The target was an RNase H type-1 domain-containing protein from Phenylobacterium.

Target sequence: MSKTTRIWTQSSYHPAFKCGGWAYVRDDASGVSGQAGGDRYTTPVRMALTGLITALKEAPKGAVAIHTDNAEVVRVGAMLAKGLQPQGDEAPEDDLDLWAQLAAALPGRPATFARSGPDPKTPNAFAGAWADLARDKANAKGVFSSAIPKPNLAKVAGL

Starting nanobody, numbered sequentially along its chain: QVQLQESGGGLVQAGGSLRLSCAASGRTFDLRRMGWFRQAPGKEREFVAAISWKTGRTNYADSVKGRFTISRDNAKNTVYLQMNSLKPEDTAVYYCAAASRGPPFYSYNYWGQGTQVTVSS

Structure prediction before any mutation:
Amino acid sequence: MSKTTRIWTQSSYHPAFKCGGWAYVRDDASGVSGQAGGDRYTTPVRMALTGLITALKEAPKGAVAIHTDNAEVVRVGAMLAKGLQPQGDEAPEDDLDLWAQLAAALPGRPATFARSGPDPKTPNAFAGAWADLARDKANAKGVFSSAIPKPNLAKVAGL
Amino acid sequence: QVQLQESGGGLVQAGGSLRLSCAASGRTFDLRRMGWFRQAPGKEREFVAAISWKTGRTNYADSVKGRFTISRDNAKNTVYLQMNSLKPEDTAVYYCAAASRGPPFYSYNYWGQGTQVTVSS
């Protein structure tokens, strides 16, 4: 059995309403799990970071393979996983609170980052759909998060 | 070096408003973000709001969204925190902080002395 935890995260953002959603699917030694959440008055990067940080917070210790839809999270996250820092103009200027949380979640584990979109043959399609639903829900309700029900997770493709 | 000086704290009744200011002086060309943190008695210091120096993008703690507004005046090297609909839970010492170039990129390197905000019921 593989001991590497696999995480697929997707985010969704409506620029006119500035609301967003995130969702992840995580496959680890305990099986498949996932969460979705959203916020008003947010940004695409904040949604991507929030989803990933949430997925990592409850992940078992050990190696993780991370698939995310956000290029900046891939670039900076990969550096942080190696104990490196972006320099000068390459450093993010915003959302430093969440970058600090990501940096705190990575030490002590091998981590890989790959950028991936909503391929219907991977869990990204499932996560993307739930991120869209969460974005719309957050537009109505404000900030929230909740577990994705197990019956829905049983339908995830590409594991 | 950057020095930060807060002003505008005080005593206000619940439902009221205050406006905090933080003036930055010294070597301000390296500033990337400025923001506000607060610390209530017996609690850890917590993030309140921040604004990017260059882009003006803002972010807020969930507990203050919709009630507090951060803004900036780059000509004066000053940021402001407009605090509306204040609650007793907002009572704290409010600290101005600034993040500059240098690792770790996400750390706030400069801090003011703090200004007391007290919200009575």
């Amino acid at each position: 059995m593989s001991k590497t935890t696999r995480i697929w995260t997707q985010s969704s953002y409506h620029p006119a309403f500035k609301c967003g959603g995130w969702a992840y699917v995580r496959d680890d030694a305990s099986g498949v799990s996932g969460q979705a959440g959203g916020d008003r008055y947010t940004t695409p990067v904040r949604m991507a970071l929030t989803g990933l940080i949430t997925a990592l917070k409850e992940a078992p210790k050990g190696a993780v393979a991370i698939h995310t839809d956000n290029a900046e999270v891939v670039r900076v996250g990969a550096m942080l996983a190696k104990g490196l820092q972006p320099q000068g103009d390459e450093a993010p200027e915003d959302d430093l609170d969440l970058w600090a949380q990501l940096a705190a979640a990575l030490p002590g584990r091998p981590a890989t980052f790959a950028r991936s979109g909503p391929d219907p043959k991977t869990p990204n399609a499932f996560a993307g759909a739930w991120a869209d639903l969460a974005r719309d829900k957050a537009n109505a309700k404000g900030v929230f998060s909740s577990a994705i029900p197990k019956p829905n997770l049983a339908k995830v493709a590409g594991l | 070096q950057v020095q930060l000086q807060e002003s505008g704290g005080g005593l206000v009744q619940a439902g009221g408003s205050l406006r905090l200011s933080c003036a930055a002086s010294g070597r301000t060309f390296d500033l990337r973000r400025m923001g506000w943190f607060r610390q209530a008695p017996g609690k850890e210091r917590e993030f309140v709001a921040a604004i990017s120096w260059k882009t003006g993008r803002t972010n807020y703690a969930d507990s203050v969204k919709g009630r507090f507004t951060i803004s900036r005046d780059n000509a004066k090297n000053t940021v402001y925190l407009q605090m509306n609909s204040l609650k007793p839970e907002d009572t704290a010492v409010y600290y101005c902080a600034a993040a500059s170039r240098g690792p770790p990129f996400y750390s706030y390197n400069y801090w003011g002395q703090g200004t007391q905000v007290t919200v009575s019921s």

All structures and binding outcomes described here were computed predictions, and none was measured in an experiment.

## Variant 1: S52G, R101Y, F105A

In the starting nanobody, S52 of CDR2 hydrogen-bonded to target E93, and R101 of CDR3 grazed target G88. F105, also in CDR3, lay against target V76, P86, A91, P92, L96 and W99. The variant carrying S52G, R101Y and F105A was predicted to bind far less tightly than the start. It could not be placed reliably on the target. Losing the phenyl ring from a nonpolar pocket was a plausible cause, although the mutations were not separated.

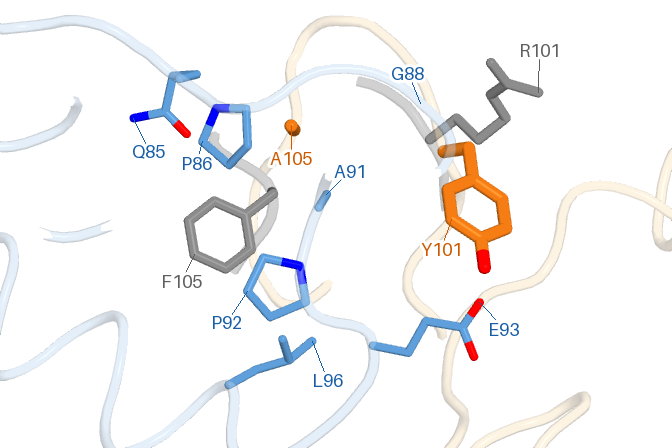
F105A and R101Y laid onto the starting pose near target P86, G88 and L96, with old side chains gray, new ones orange and target residues blue. These views use one predicted model apiece and draw its polar contacts as dashes; the text goes by what most predictions agree on, which may be fewer bonds.

## Variant 2: S52R, R57Y, P103D, F105Y

S52R and F105Y came with R57Y, which removed a CDR2 salt bridge to target D94, and P103D, at a CDR3 residue that brushed target Q85. The starting design was predicted to remain much the better binder. No dependable binding mode emerged, so the loss could not be assigned to any one mutation.

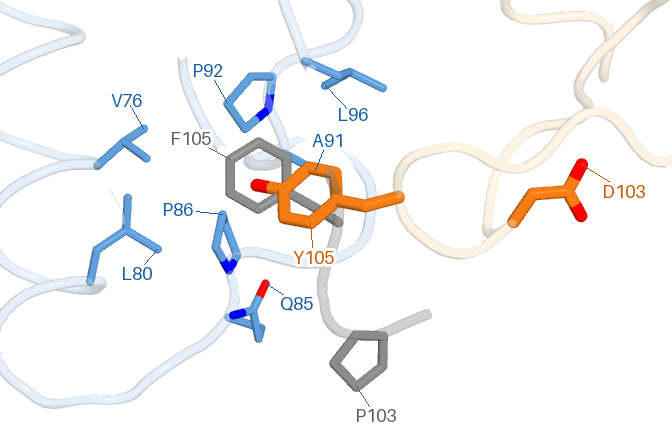
F105Y and P103D with target V76, Q85, P86 and L96.

## Variant 3: S52D

S52D alone replaced the binder hydroxyl that bonded to target E93. The prediction classed it as affinity-reducing relative to the start. The variant's position on the target was uncertain, but a carboxylate beside the acidic E93 and D94 would probably have been repelled.

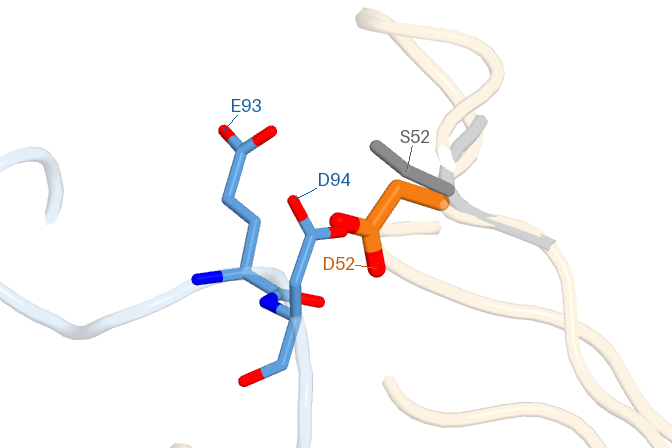
S52D laid onto the starting pose beside target E93 and D94.

## Variant 4: S52F, P104G, Y106L

S52F removed the same hydroxyl. In CDR3, P104G changed a residue at the edge of target Q85, and Y106L replaced a ring resting on target L96, W99 and A100. Predicted affinity improved over the start, and all three mutations were carried forward.

The nanobody shifted on the target. F52 lay against target E93 and L96, while L106 met Q85, W99 and A100 and hydrogen-bonded to Q85 through its backbone. G104 stayed peripheral. Binder F47 reached target L96 and binder R57 gained a salt bridge to E93, whereas binder R33 let go of E93 and D94. Better burial of L96 may have outweighed the lost hydrogen bonds, but no single mutation could be credited.

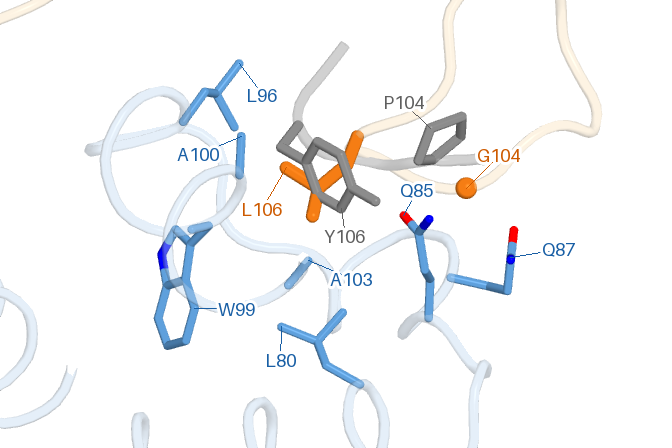
Y106L and P104G with target Q85, Q87, L96, W99 and A100.

## Variant 5: F52S, F105L, S107T

F52S withdrew the new ring from target E93 and L96, F105L put an aliphatic side chain at the pocket position, and S107T altered a CDR3 hydrogen-bond partner of target Q85. With these mutations, the nanobody was expected to bind far less avidly than the best design so far. No credible complex was obtained, perhaps because both rings had helped to cover L96.

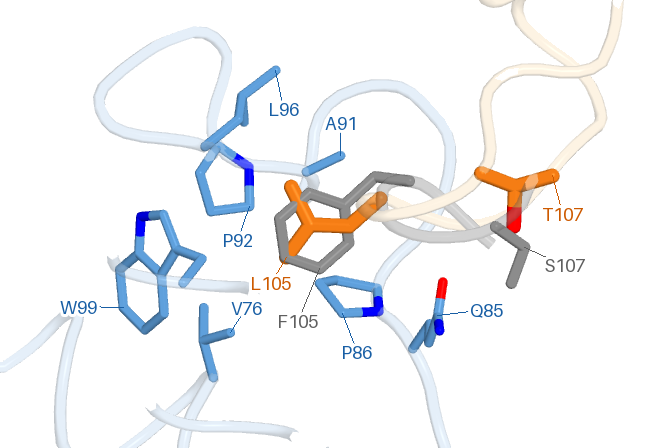
F105L and S107T with target V76, Q85, L96 and W99.

## Variant 6: R33G, P103R, L106P

R33G in CDR1 and P103R changed residues that only skimmed target L96 and Q87, respectively. L106P replaced the leucine lying on target Q85, W99 and A100. This variant was modelled as binding far less tightly than the best design so far, and its orientation was unresolved. Proline lacks an amide hydrogen and restricts the backbone, so it may have disrupted the bond to Q85.

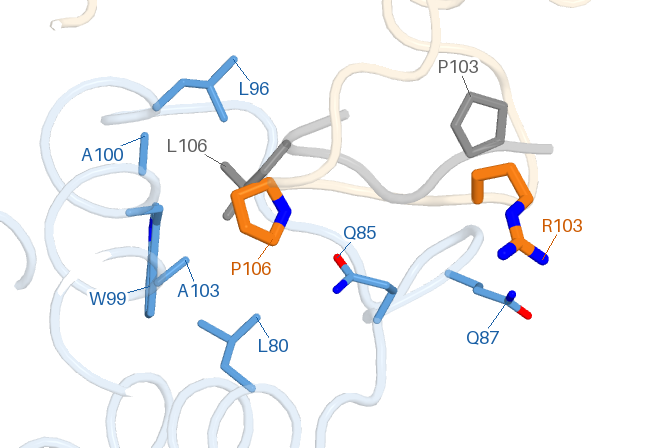
L106P and P103R with target Q85, Q87, W99 and A100.

## Variant 7: A50E, F52Y, G102E, S107D

A50E and G102E put acids at binder positions in marginal contact with target L96 and Q87, respectively. F52Y added a hydroxyl to the ring on target E93 and L96, and S107D replaced the serine bonded to Q85. The best design so far was predicted to stay well ahead as a binder. The variant had no trustworthy placement, and its added negative charge may have been ill suited to a target loop bearing E93, D94 and D95.

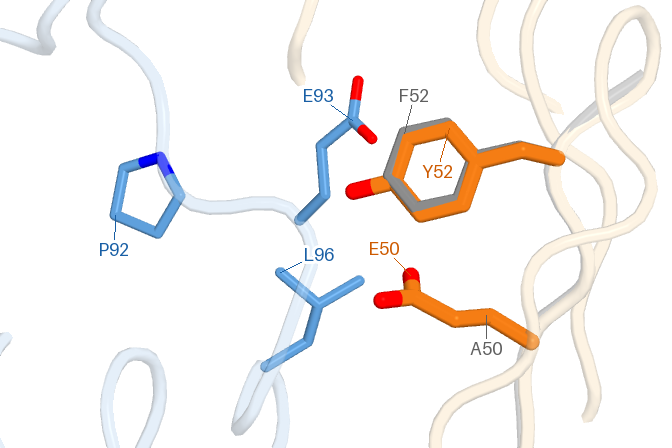
F52Y and A50E laid onto the earlier pose beside target P92, E93 and L96.

## Variant 8: R57T, T58S, F105L, L106I

R57T removed salt bridges to target E93 and D94, and T58S trimmed a residue at the fringe of D94. F105L and L106I reshaped the CDR3 pair that covered target W99. The set was computed to be strongly affinity-reducing against the best design so far. Without a reliable complex, a combined loss of charge pairing and nonpolar fit could only be inferred.

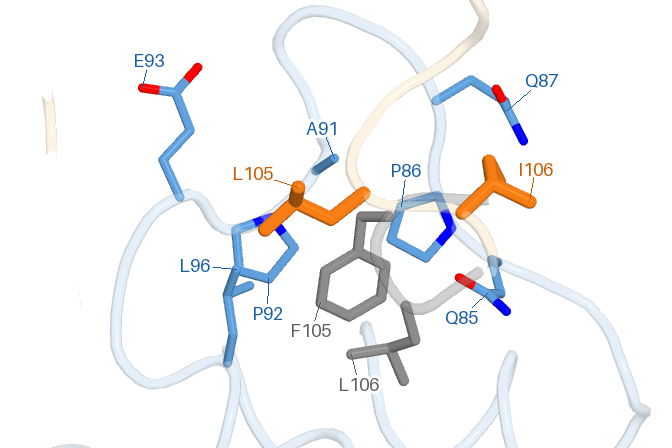
F105L and L106I laid onto the earlier pose near target Q85, P86, P92 and L96.

## Variant 9: R57Y, N59H, G102Y, L106F

N59H replaced a CDR2 asparagine that hydrogen-bonded to the target backbone at E93, D95 and L96. R57Y removed the neighbouring salt bridges, while G102Y and L106F added bulk near target Q87 and W99, respectively. Predicted affinity fell far below that of the best design so far. The new rings had no well-defined contacts, though disturbing the polar hold on the acidic loop was one possible explanation.

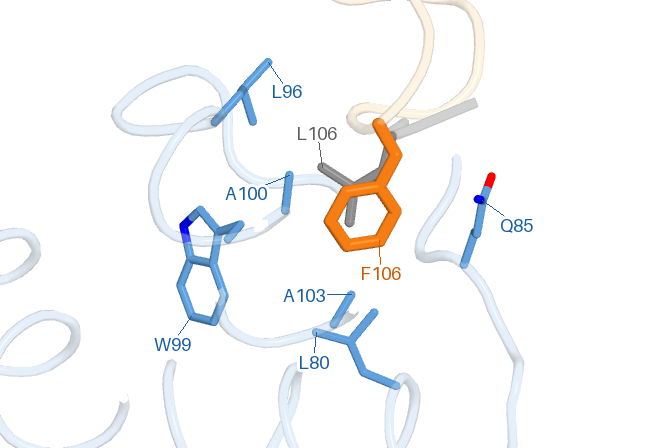
L106F with target L80, Q85, W99 and A100.

## Variant 10: F105W

F105W alone enlarged the binder ring enclosed by target V76, Q85, P86, A91, P92, L96 and W99. The nanobody was expected to bind less avidly than the best design so far. The indole reached target L80 and hydrogen-bonded to the backbone of P92, but no longer rested against Q85. Binder L106 also lost its backbone bond to Q85, and binder F47 left L96. The larger ring apparently fitted at its neighbours' expense.

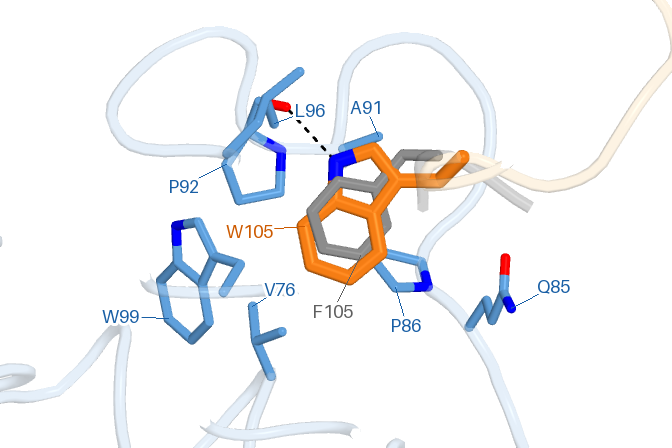
F105W with target V76, Q85, P92, L96 and W99.

## Variant 11: F105H

F105H exchanged the same enclosed phenyl ring for a smaller, polar one. This variant was predicted to bind far less tightly than the best design so far. No convincing binding mode was found. Histidine probably filled the pocket less fully and cost more to remove from water, suggesting that aromatic character alone was insufficient.

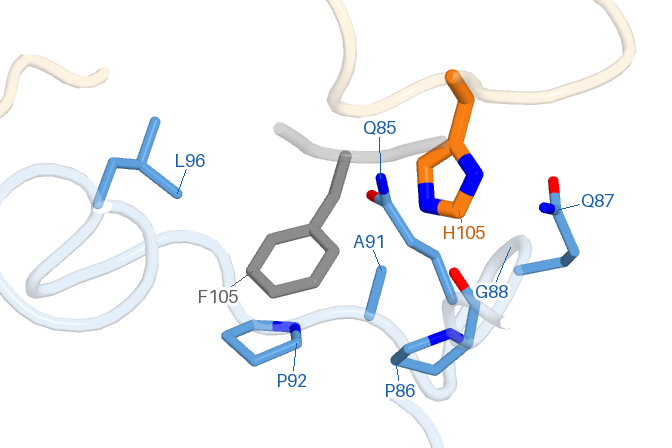
F105H laid onto the earlier pose near target P86, A91, P92 and L96.

## Variant 12: T58D, N59R, F105W, S107A

F105W returned with T58D, close to target D94, and with N59R and S107A, which replaced the side chains bonded to the acidic loop's backbone and to target Q85. The best design so far remained by far the better predicted binder. The complex was too uncertain to interpret, but the loss exceeded that of F105W alone, suggesting a further cost among the other mutations.

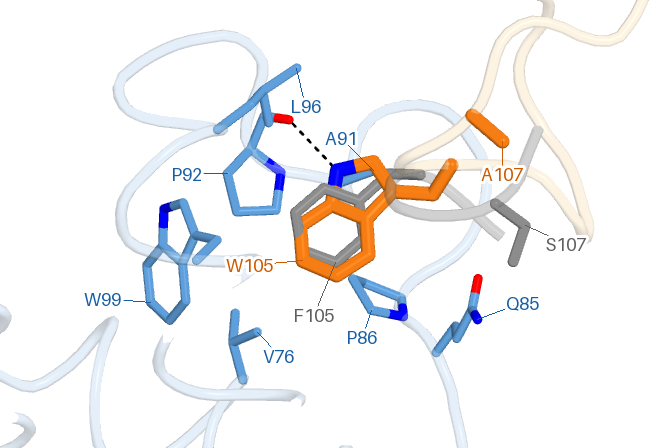
F105W and S107A with target Q85, P86, L96 and W99.

## Variant 13: P103V

P103V replaced a CDR3 proline that made only glancing contact with target Q87. It was predicted to be affinity-enhancing and became part of the best design so far. Valine was just as peripheral, but binder L106 now lay against target L96. Direct contacts at position 103 did not explain the gain; releasing the proline's constraint may have let the loop settle more closely.

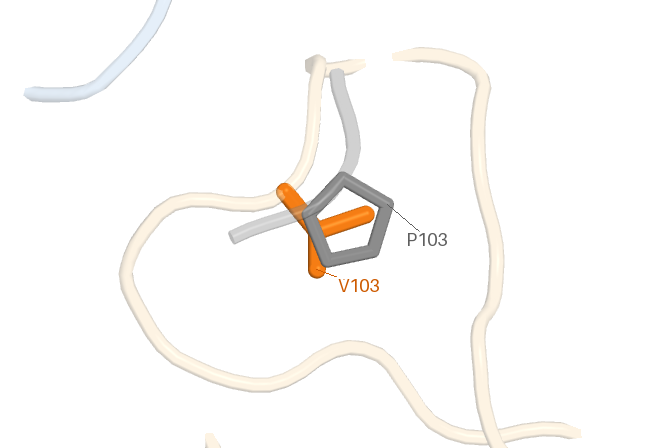
P103V, with no target residue near enough to be drawn.

## Variant 14: F105Y

F105Y, this time alone, added a hydroxyl to the binder ring in the pocket between target V76, P92 and W99. Predicted affinity was sharply reduced from that of the best design so far. Tyrosine kept most of the pocket contacts but lost V76, and binder L106 parted from target L96. The pocket probably could not accommodate a polar tip without displacing the ring.

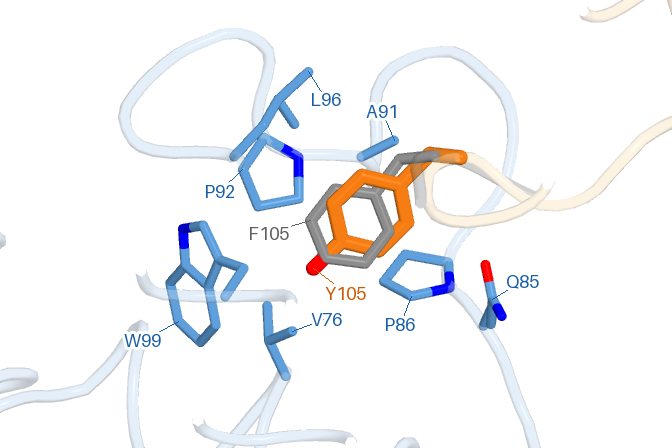
F105Y with target V76, P86, P92, L96 and W99.

## Variant 15: F52N, N59F, F105V

F52N removed the ring on target E93 and L96, N59F removed the amide bonded to the target backbone, and F105V shortened the pocket residue. The nanobody was expected to bind much less avidly than the best design so far.

In a shifted arrangement, binder N52 bonded to the backbone of target E93, while F59 touched target D95, L96 and D97 without the former hydrogen bonds. V105 retained target P92, L96 and W99 but no longer reached V76, P86 or A91. New links from binder R101 to target D89 and from binder G102 to target G88 apparently could not make up for these losses.

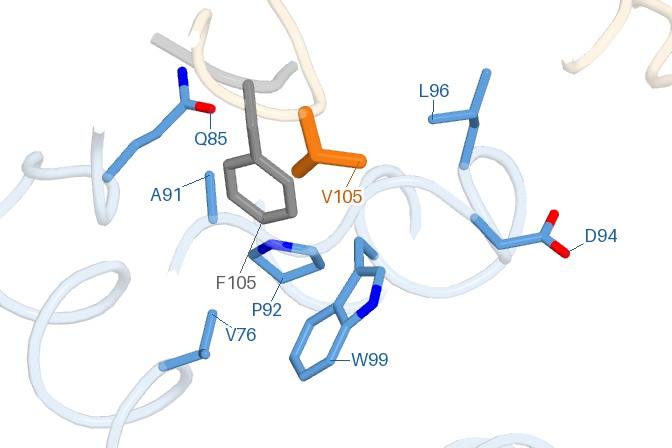
F105V with target V76, A91, P92, L96 and W99.

## Variant 16: R32Q, T55S, R57K, S107Q

R32Q changed a CDR1 residue with no lasting target contact, and T55S a CDR2 residue that grazed target E93. R57K replaced an arginine lying along E93 and salt-bridged to D94, and S107Q lengthened the side chain bonded to target Q85. This variant was predicted to bind more tightly than the best design so far, and all four mutations were kept.

S55 hydrogen-bonded to target E93, and K57 preserved the D94 salt bridge. Q107 rested against target Q85, while Q32 just reached G88. Gaining a hydrogen bond while retaining the charge pair may have helped, although no mutation was tested alone.

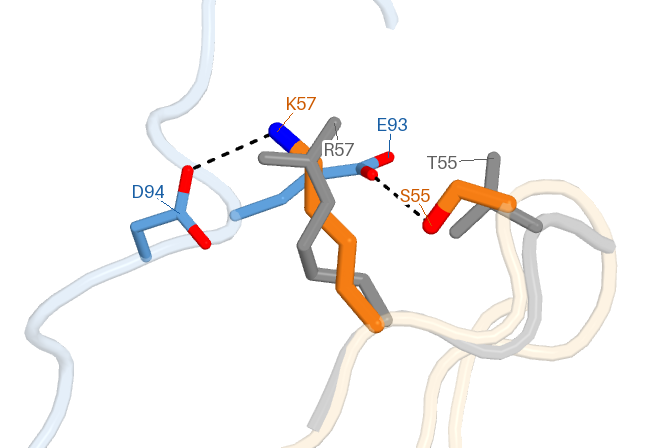
R57K and T55S with target E93 and D94.

## Variant 17: S55G, K57L, N59I, G102H

S55G, K57L and N59I removed the binder groups that bonded to target E93, D94 and the adjoining backbone, and G102H added a ring near target Q87. The best design so far was predicted to remain the far stronger binder. The variant could not be positioned with confidence, plausibly because nonpolar replacements left the acidic loop without partners.

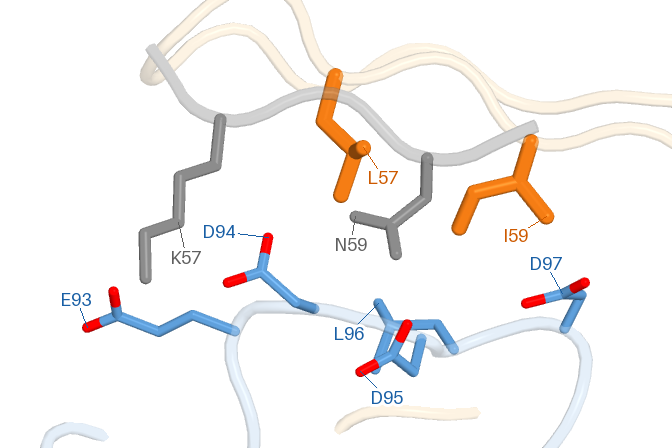
N59I and K57L with target E93, D94, D95, L96 and D97.

## The resulting design

The best design overall was variant 16, predicted to bind far better than the start. It carried R32Q, S52F, T55S, R57K, P103V, P104G, Y106L and S107Q.

Final sequence: QVQLQESGGGLVQAGGSLRLSCAASGRTFDLQRMGWFRQAPGKEREFVAAIFWKSGKTNYADSVKGRFTISRDNAKNTVYLQMNSLKPEDTAVYYCAAASRGVGFLQYNYWGQGTQVTVSS

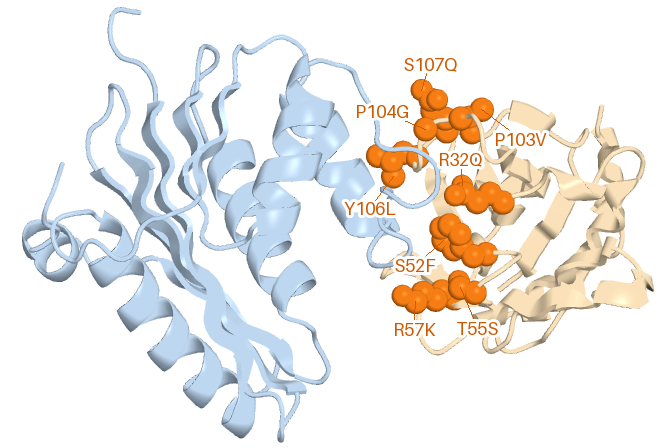
The whole final complex, with the target pale blue, the binder pale orange and side chains that differ from the start as orange spheres.

The predictions favored a nonpolar CDR3 anchor beside a largely polar CDR2 grip. The clearest preference was for phenylalanine at binder position 105, in the pocket lined by target V76, P86, A91, P92, L96 and W99. Leucine at 106 extended that surface and bonded to target Q85 through its backbone, valine was preferred to proline at 103, and phenylalanine at 52 helped to cover target L96.

Along the target's acidic loop, the favored design offered a small hydroxyl at 55 for E93, a positive charge at 57 for D94 and an asparagine at 59 for the backbone. These choices, like F52 and L106, rested on combined mutations and were less certain. The predictions argued against a smaller, larger or more polar residue at 105, against an acid at 52 and, more tentatively, against proline at 106 or stripping CDR2 of the polar groups that held the acidic loop.